# Substitutions in a minibinder against a Nitrospirota universal stress protein

The target was a universal stress protein from Nitrospirota, or possibly one domain of it.

Target sequence: MKIETILYPTDFSEGSRAALSYAETLARDYKTVLVLLYVVPDVPAARWYVPPEAVSRMFDDLEKSAAREMEKLKSEVSGVKAIETRIAHGTAYEEIIRTARDVKADLIVIGTHGRRGVDHLIFGSTAERVVRDAPCPVVTVRIPEHRR

Starting minibinder: NEELEELRRGFSPRFQRAFREMEDEIRRKAKDGDDDEVIRIARRYARENDFDTEEYLILLLMALYIFYEMR

A model of the two together, with the target as the first chain:
Amino acid sequence: MKIETILYPTDFSEGSRAALSYAETLARDYKTVLVLLYVVPDVPAARWYVPPEAVSRMFDDLEKSAAREMEKLKSEVSGVKAIETRIAHGTAYEEIIRTARDVKADLIVIGTHGRRGVDHLIFGSTAERVVRDAPCPVVTVRIPEHRR
Amino acid sequence: NEELEELRRGFSPRFQRAFREMEDEIRRKAKDGDDDEVIRIARRYARENDFDTEEYLILLLMALYIFYEMR
């Protein structure tokens, strides 16, 4: 088995960054391309109560913020063959799987919990669904749901 | 707005406290401002509370709703 491309989806949380450290280590050890992915979620029901121009500005702000965070993450990674960033729109697990196919990922590295530790009504558990449907092996990084 | 309120009730008590504080700040500070200031306020509350992307999106939508309701 040859690993040339590793996909790392992030939600920019500190818990997700622990998974990045693991992905970086694997990408460095195997000298792979590391693809960083962020998915901007759709929230269709809520969008309809705010003027369209304001909704557009809201998503523009989210995209600009995501782009800045991606460049920051990219700058923190070293020793890999190459690093790429991608921003997608849609349902997180669907876009992760689509991106994995598009970049021909040999491995996905994903955190199993976000900041809340439990999915909420609008969005399901991303890691669980990715493990079920991914086109390649998935490394899940368990992020302790700790106290402060 | 009933749909937004239903969505909000599905979030944590931490989210609901942040929302209340943000609403008070928007009504005080954005009265004479524009929606860029409202977005900046919502972003700060989301960052200070370490909200995920979904929480941030809902908070932004609620903030903009409050701003346009005041008009």
């Amino acid at each position: 088995m040859k690993i040339e491309t590793i996909l790392y989806p992030t939600d920019f949380s500190e818990g997700s960054r622990a998974a990045l450290s693991y992905a970086e280590t694997l990408a460095r050890d195997y000298k792979t391309v590391l693809v960083l992915l962020y998915v901007v979620p759709d929230v269709p029901a809520a969008r309809w109560y705010v003027p369209p121009e304001a909704v557009s500005r809201m998503f523009d702000d989210l995209e600009k913020s995501a782009a800045r965070e991606m460049e920051k993450l990219k700058s923190e990674v070293s020793g890999v063959k190459a690093i790429e960033t991608r921003i997608a729109h849609g349902t997180a697990y669907e876009e992760i799987i689509r991106t994995a196919r598009d970049v021909k990922a040999d491995l996905i590295v994903i955190g199993t919990h976000g900041r809340r530790g439990v999915d909420h009504l609008i969005f399901g558990s991303t890691a669980e669904r990715v493990v079920r449907d991914a086109p390649c092996p998935v490394v899940t990084v368990r992020i302790p749901e700790h106290r402060r | 707005n009933e749909e937004l309120e239903e969505l909000r009730r599905g979030f944590s008590p931490r989210f609901q406290r942040a929302f209340r504080e943000m609403e008070d700040e928007i009504r005080r500070k954005a009265k004479d401002g524009d929606d860029d200031e409202v977005i900046r306020i919502a972003r700060r509350y989301a960052r200070e509370n370490d909200f995920d992307t979904e929480e941030y999106l809902i908070l932004l939508l609620m903030a903009l709703y409050i701003f346009y309701e005041m008009r």

All structures and binding changes described here were predicted computationally, and none was measured.

## 1. R47→E

The substitution R47→E, in helix 3 of the binder, left predicted binding essentially unchanged. Neither arginine nor glutamate made a stable contact with the target, which may explain why the charge reversal was tolerated. The starting design remained the parent.

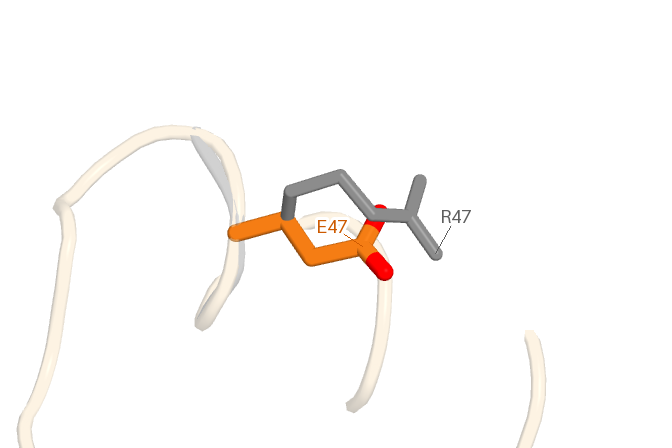
R47→E, with the old binder overlaid on the new pose and no target residue near enough to draw; close-ups show old side chains in gray, new ones in orange and target residues in blue. Only one of the repeated predictions is pictured each time, with dashes for its possible hydrogen bonds; the text goes by what most predictions agree on, which may be fewer bonds.

## 2. E3→L + L60→F

This pair was predicted to diminish binding and was dropped. In the parent, E3 in helix 1 lay against target A45 and Y49 and hydrogen-bonded to the latter, while L60 in helix 4 met target M58 and L62. Leucine cannot form that hydrogen bond, and phenylalanine may have been too bulky, but the variant could not be placed reliably enough to check either idea.

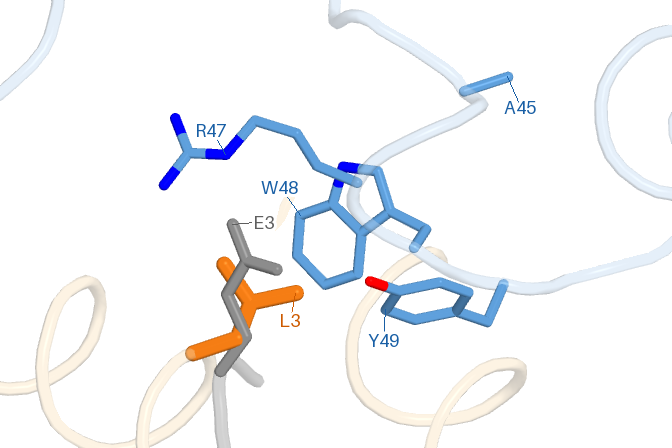
E3→L with target A45, R47, W48 and Y49.

## 3. E3→I + L7→F

Predicted affinity decreased with E3→I + L7→F, and the parent was kept. Isoleucine removed the polar group that had bonded to target Y49, and phenylalanine enlarged a helix 1 residue that had only grazed target A46. The modelled binding mode was uncertain, leaving the cause unresolved.

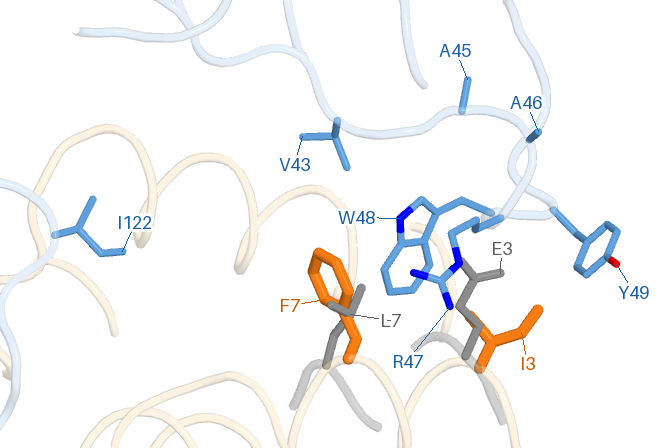
E3→I + L7→F near target A45, A46, W48 and Y49.

## 4. E3→Y + T53→M

E3→Y + T53→M gave a predicted gain and became the parent. Y3 rested on target A45 without glutamate's bond to Y49, and binder L4 lost contact with target A46. In helix 4, T53 had hydrogen-bonded to target Y38 and touched P41, whereas M53 reached across target F12, Y38, L62, S65 and A66. A long, flexible, nonpolar side chain plausibly suited this largely hydrophobic patch, although neither substitution was tested alone.

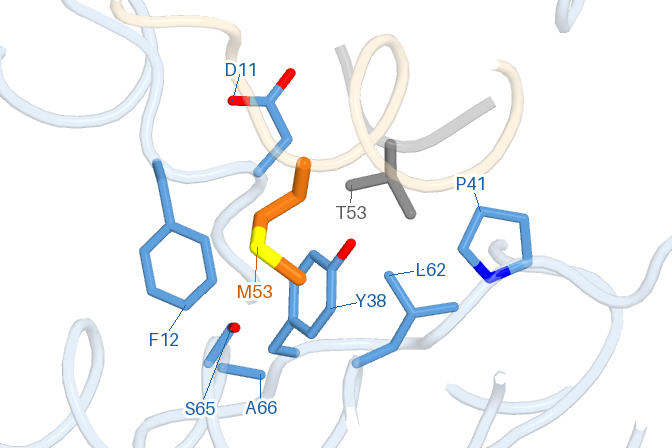
T53→M among target F12, Y38, P41, L62, S65 and A66.

## 5. I39→V + Y65→F

With I39→V + Y65→F, the design was less likely to bind, by the model, and was set aside. In helix 3, I39 had touched target R57 and D61, but the shorter valine reached only D61. In helix 4, F65 lay against target Y49 just as tyrosine had. Reduced packing at position 39 was a possible cause, though a cost from the missing hydroxyl could not be excluded.

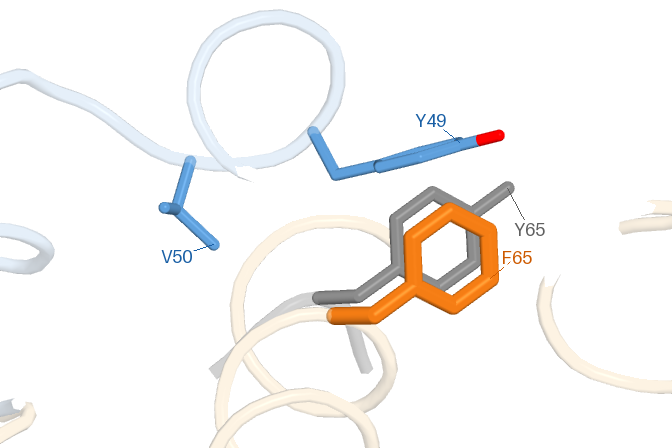
Y65→F beside target Y49 and V50.

## 6. R43→H + M53→Q

A large predicted loss followed R43→H + M53→Q, which was discarded. Binder R43, in helix 3, had formed a salt bridge with target D61 that a shorter, mostly neutral histidine would struggle to keep. Glutamine brought a polar amide to the position facing target F12, Y38 and L62. Either could have been costly, but no dependable pose was obtained.

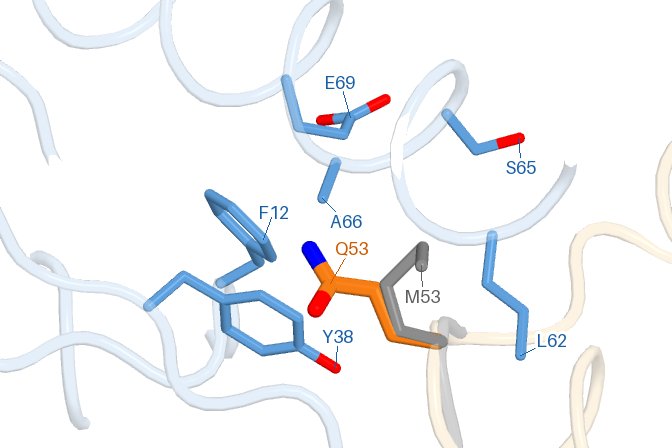
M53→Q, overlaid on the earlier design's pose, with target F12, Y38, L62, S65, A66 and E69.

## 7. R43→G + D52→I

These substitutions were predicted to diminish binding and were not retained. They removed the charges that paired binder R43 with target D61 and binder D52, in the loop before helix 4, with target R115. Glycine can also destabilize a helix. These explanations remained tentative because the variant's placement was uncertain.

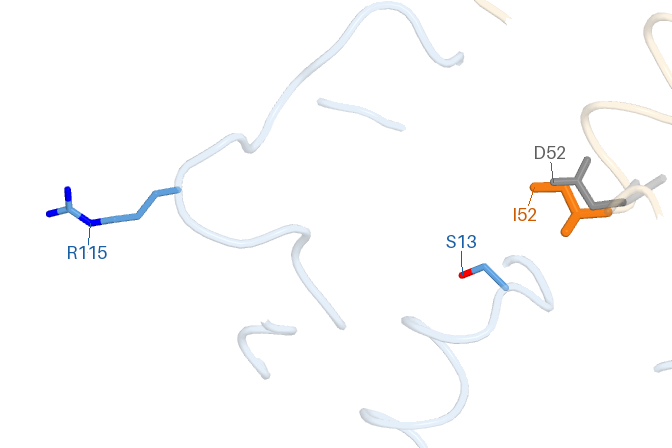
D52→I near target S13 and R115.

## 8. L60→I + L61→V

Predicted affinity decreased sharply with L60→I + L61→V, so the parent stood. These helix 4 leucines had contacted target M58 and A46, respectively. Both replacements branch at the β-carbon, which favors helices less, and valine has a shorter reach. Adjacent changes of this kind may have disturbed the central packing, though the model offered no trustworthy arrangement to inspect.

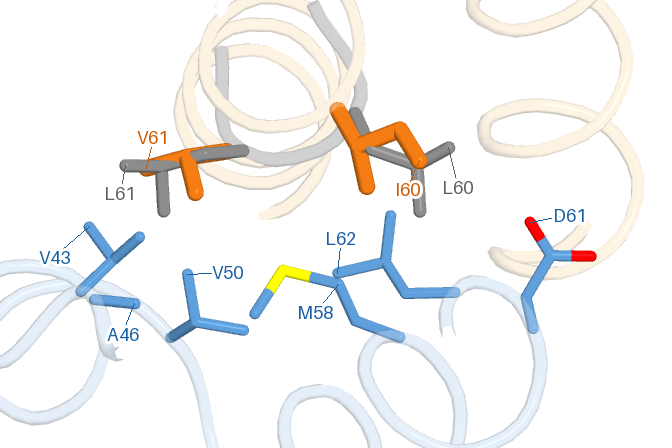
L60→I + L61→V with target V43, A46, V50, M58, D61 and L62.

## 9. Y65→I

On its own, Y65→I was predicted to boost binding greatly, and it was carried forward. Isoleucine still lay against target Y49, but the surroundings shifted. Binder Y56 gained contact with target S65 and binder L61 with target M58, while binder N1 left target Y49 and binder L64 left target A54. A compact aliphatic group may have let helix 4 settle better than an aromatic ring allowed, consistent with the lack of benefit from the pair containing phenylalanine in step 5.

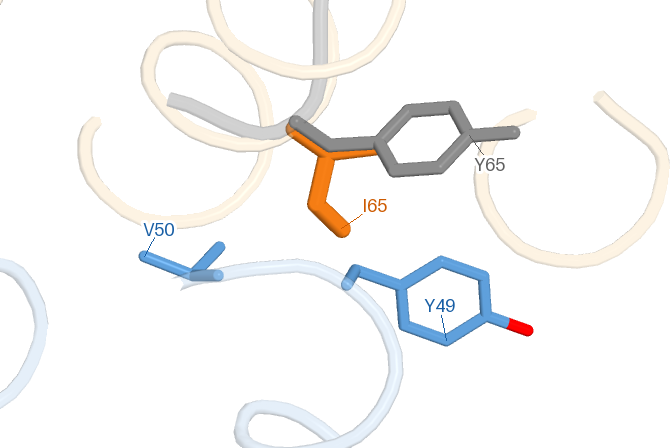
Y65→I beside target Y49 and V50.

## 10. L57→I + Y68→F

The design carrying L57→I + Y68→F, both in helix 4, was more likely to bind, by the model, and replaced the parent. I57 kept leucine's contacts with target P41 and L62 but not V43, and binder M53 lost target L62. F68 covered target V50, P51 and A54, as tyrosine had. Both side chains suited their nonpolar surroundings, but the contacts did not account for the improvement.

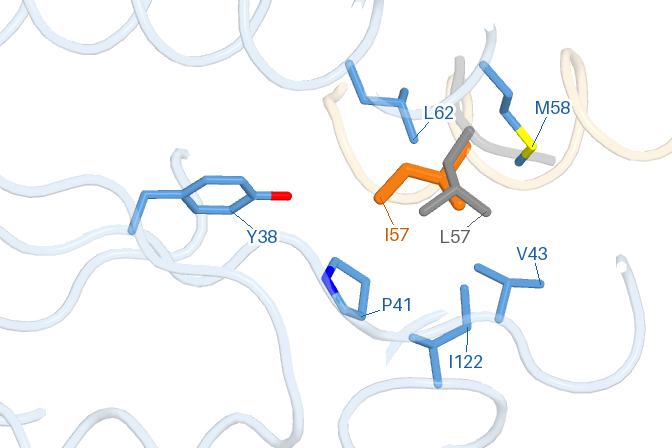
L57→I among target Y38, P41, V43, M58 and L62.

## 11. R8→N + R71→Q

R8→N + R71→Q produced a predicted gain and was adopted. Neither position, one in helix 1 and the other at the binder's C-terminus, touched the target consistently before or after. Removing positive charge might have eased the approach to an arginine-bearing target surface, but no direct contact explained the result.

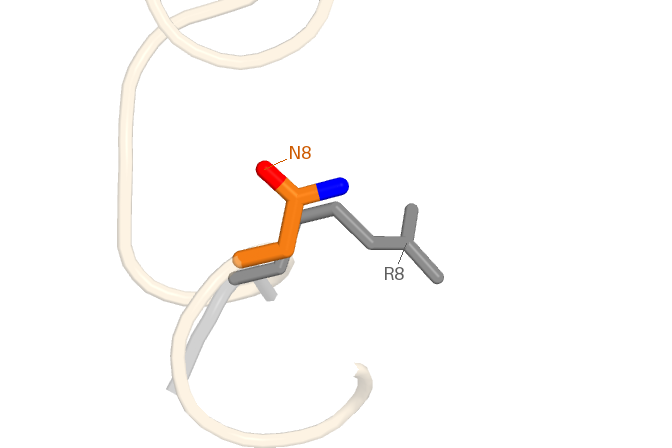
R8→N, with no target residue close enough to draw.

## 12. R28→E + K29→N

Predicted affinity held steady with R28→E + K29→N, and the parent was unchanged. Old and new residues at these helix 2 positions all lacked persistent target contacts. Lowering the binder's net charge was therefore not enough in itself to improve the prediction.

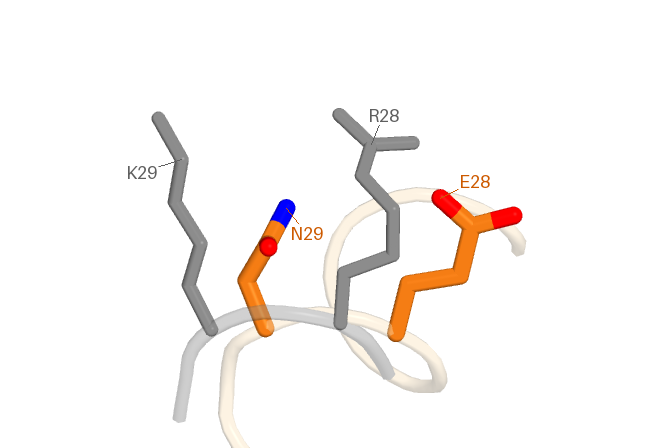
R28→E + K29→N, with no target residue within drawing range.

## 13. E6→R + D35→V

This combination was neutral for predicted binding and was not adopted. Position 6, in helix 1, stayed out of stable contact. In helix 3, D35→V exchanged a salt bridge to target R57 for a nonpolar contact with target A54. The new packing may have offset the loss, or binder D36 may have sufficed as a partner for that arginine.

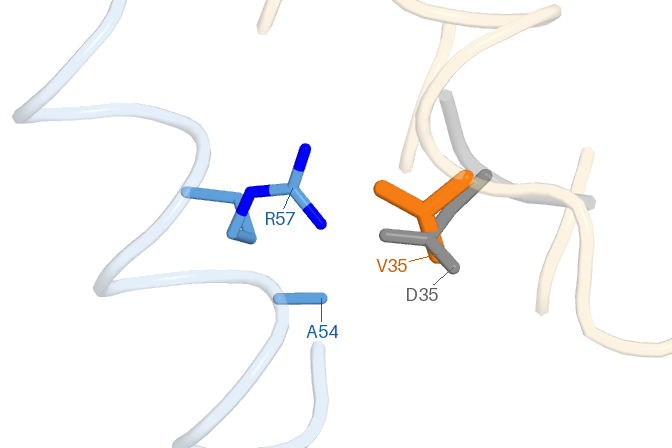
D35→V near target A54 and R57.

## 14. R43→K + L64→Y

The model made R43→K + L64→Y much less likely to bind, and the pair was rejected. K43 preserved the salt bridge to target D61 and, like arginine, sat near the positive target R68. Y64, in helix 4, added target A54 to leucine's contacts with V50 and M58. Elsewhere, binder D36 lost its bridge to target R57, binder D52 gained one to target R115, and binder M53 traded target E69 for L62. The larger ring may have pushed the helix out of position, though lysine could also have contributed.

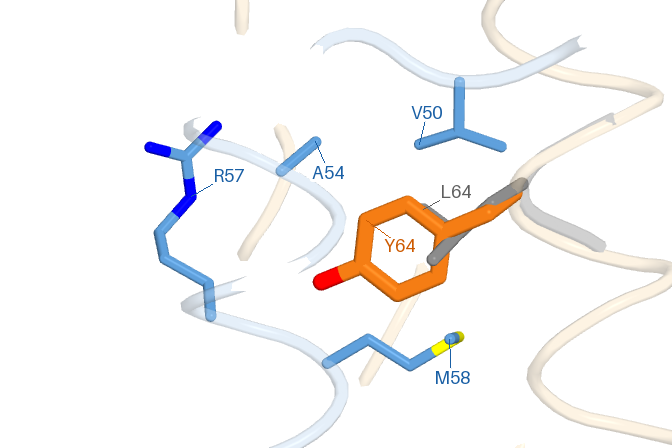
L64→Y with target V50, A54, R57 and M58.

## 15. D36→N

D36→N alone made no appreciable difference to predicted binding, and the parent was retained. The aspartate in helix 3 had formed a salt bridge with target R57, which the neutral asparagine merely brushed. That bridge appeared dispensable, perhaps because binder D35 remained available.

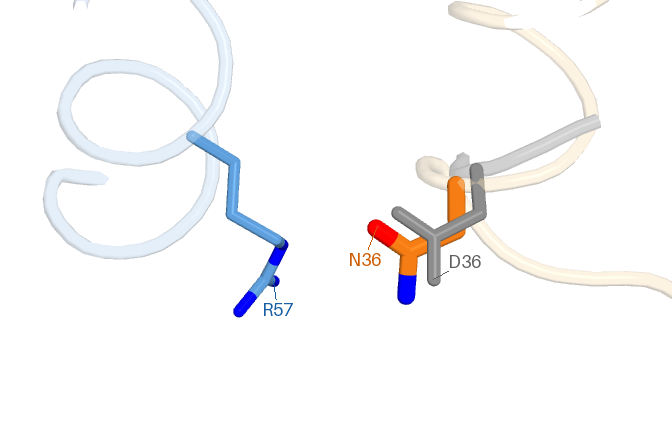
D36→N beside target R57.

## 16. E54→H + F68→Y

Neither a predicted gain nor a loss came from E54→H + F68→Y, which was not kept. Histidine gave up the salt bridge between binder E54, in helix 4, and target R115, while Y68 covered the same target V50, P51 and A54 as phenylalanine. Unless the effects cancelled, neither the bridge nor the hydroxyl mattered much, hinting that L57→I had contributed more in step 10.

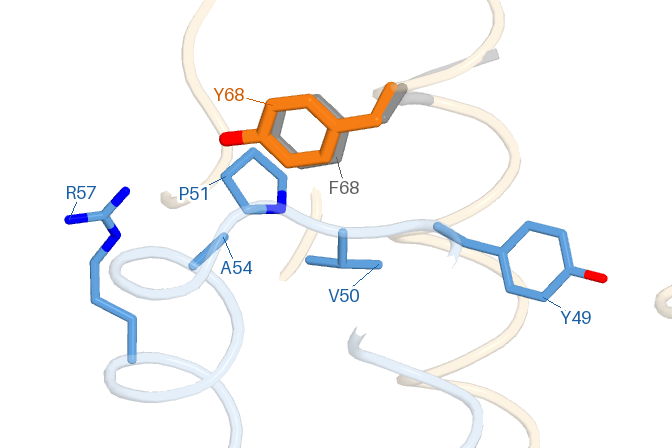
F68→Y with target Y49, V50, P51, A54 and R57.

## 17. R47→D + I57→Y

R47→D + I57→Y was predicted to diminish binding severely and was discarded. D47 made no lasting contact, removing a positive charge that had lain near target R68. Y57 kept the packing on target P41 and L62, added V43 and hydrogen-bonded to the P41 backbone. Since an acidic residue at position 47 had been tolerated in step 1, tyrosine was the likelier cause, perhaps by crowding the site despite its added contacts.

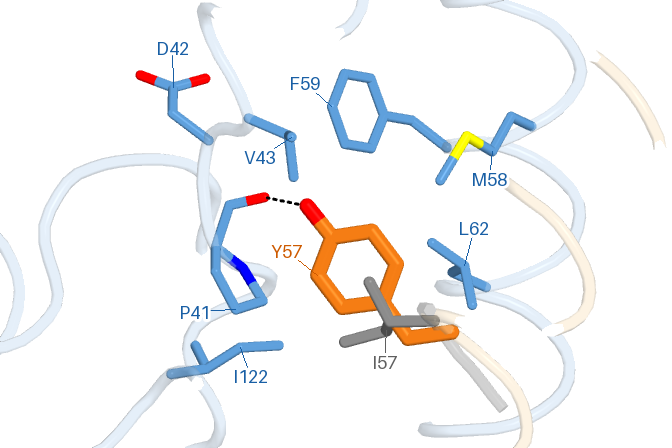
I57→Y among target P41, D42, V43, M58, F59 and L62.

## The final design and what the predictions favored

The best design was that of step 11, carrying E3→Y + R8→N + T53→M + L57→I + Y65→I + Y68→F + R71→Q. It was much more likely to bind than the starting design, by the model, and its interface was predicted with confidence.

Final minibinder: NEYLEELNRGFSPRFQRAFREMEDEIRRKAKDGDDDEVIRIARRYARENDFDMEEYIILLLMALIIFFEMQ

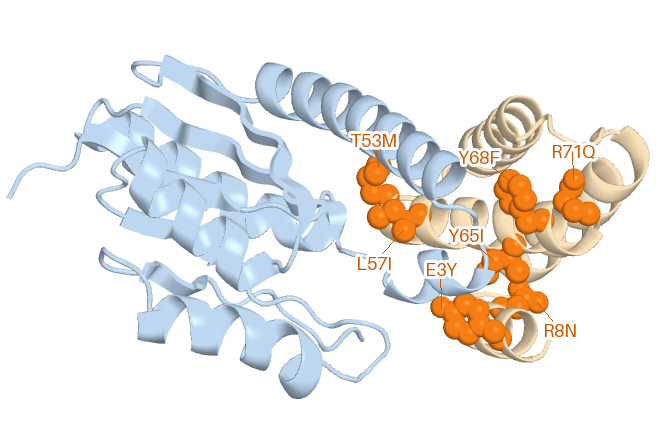
The final complex, with the target in pale blue, the binder in pale orange and side chains that differ from the start as orange spheres.

The predictions favored a largely nonpolar face on binder helix 4, closely matched to the target in size and shape. The clearest preference was isoleucine over tyrosine at binder position 65, against target Y49. Evidence from paired substitutions supported methionine at 53 for the patch around target F12 and Y38, isoleucine at 57 against target P41 and L62, and leucines at 60, 61 and 64 around target M58. Either phenylalanine or tyrosine served at 68, over target V50, P51 and A54, and tyrosine at 3 lay against target A45 and Y49 in the final model.

Among polar and neighboring contacts, binder Y56 hydrogen-bonded to target D61 but was never varied. The predictions favored keeping binder I39 and R43 beside that aspartate, although both were only replaced alongside other changes. Salt bridges from binder D35, D36 and E54 each appeared expendable.

The predictions argued against tyrosine at binder positions 57 and 64, β-branched residues at 60 and 61 together, and a polar amide at 53, with the caveat that each came as part of a pair. Overall, they favored well-fitted aliphatic side chains at the center of the interface over larger ones that simply touched more of the target.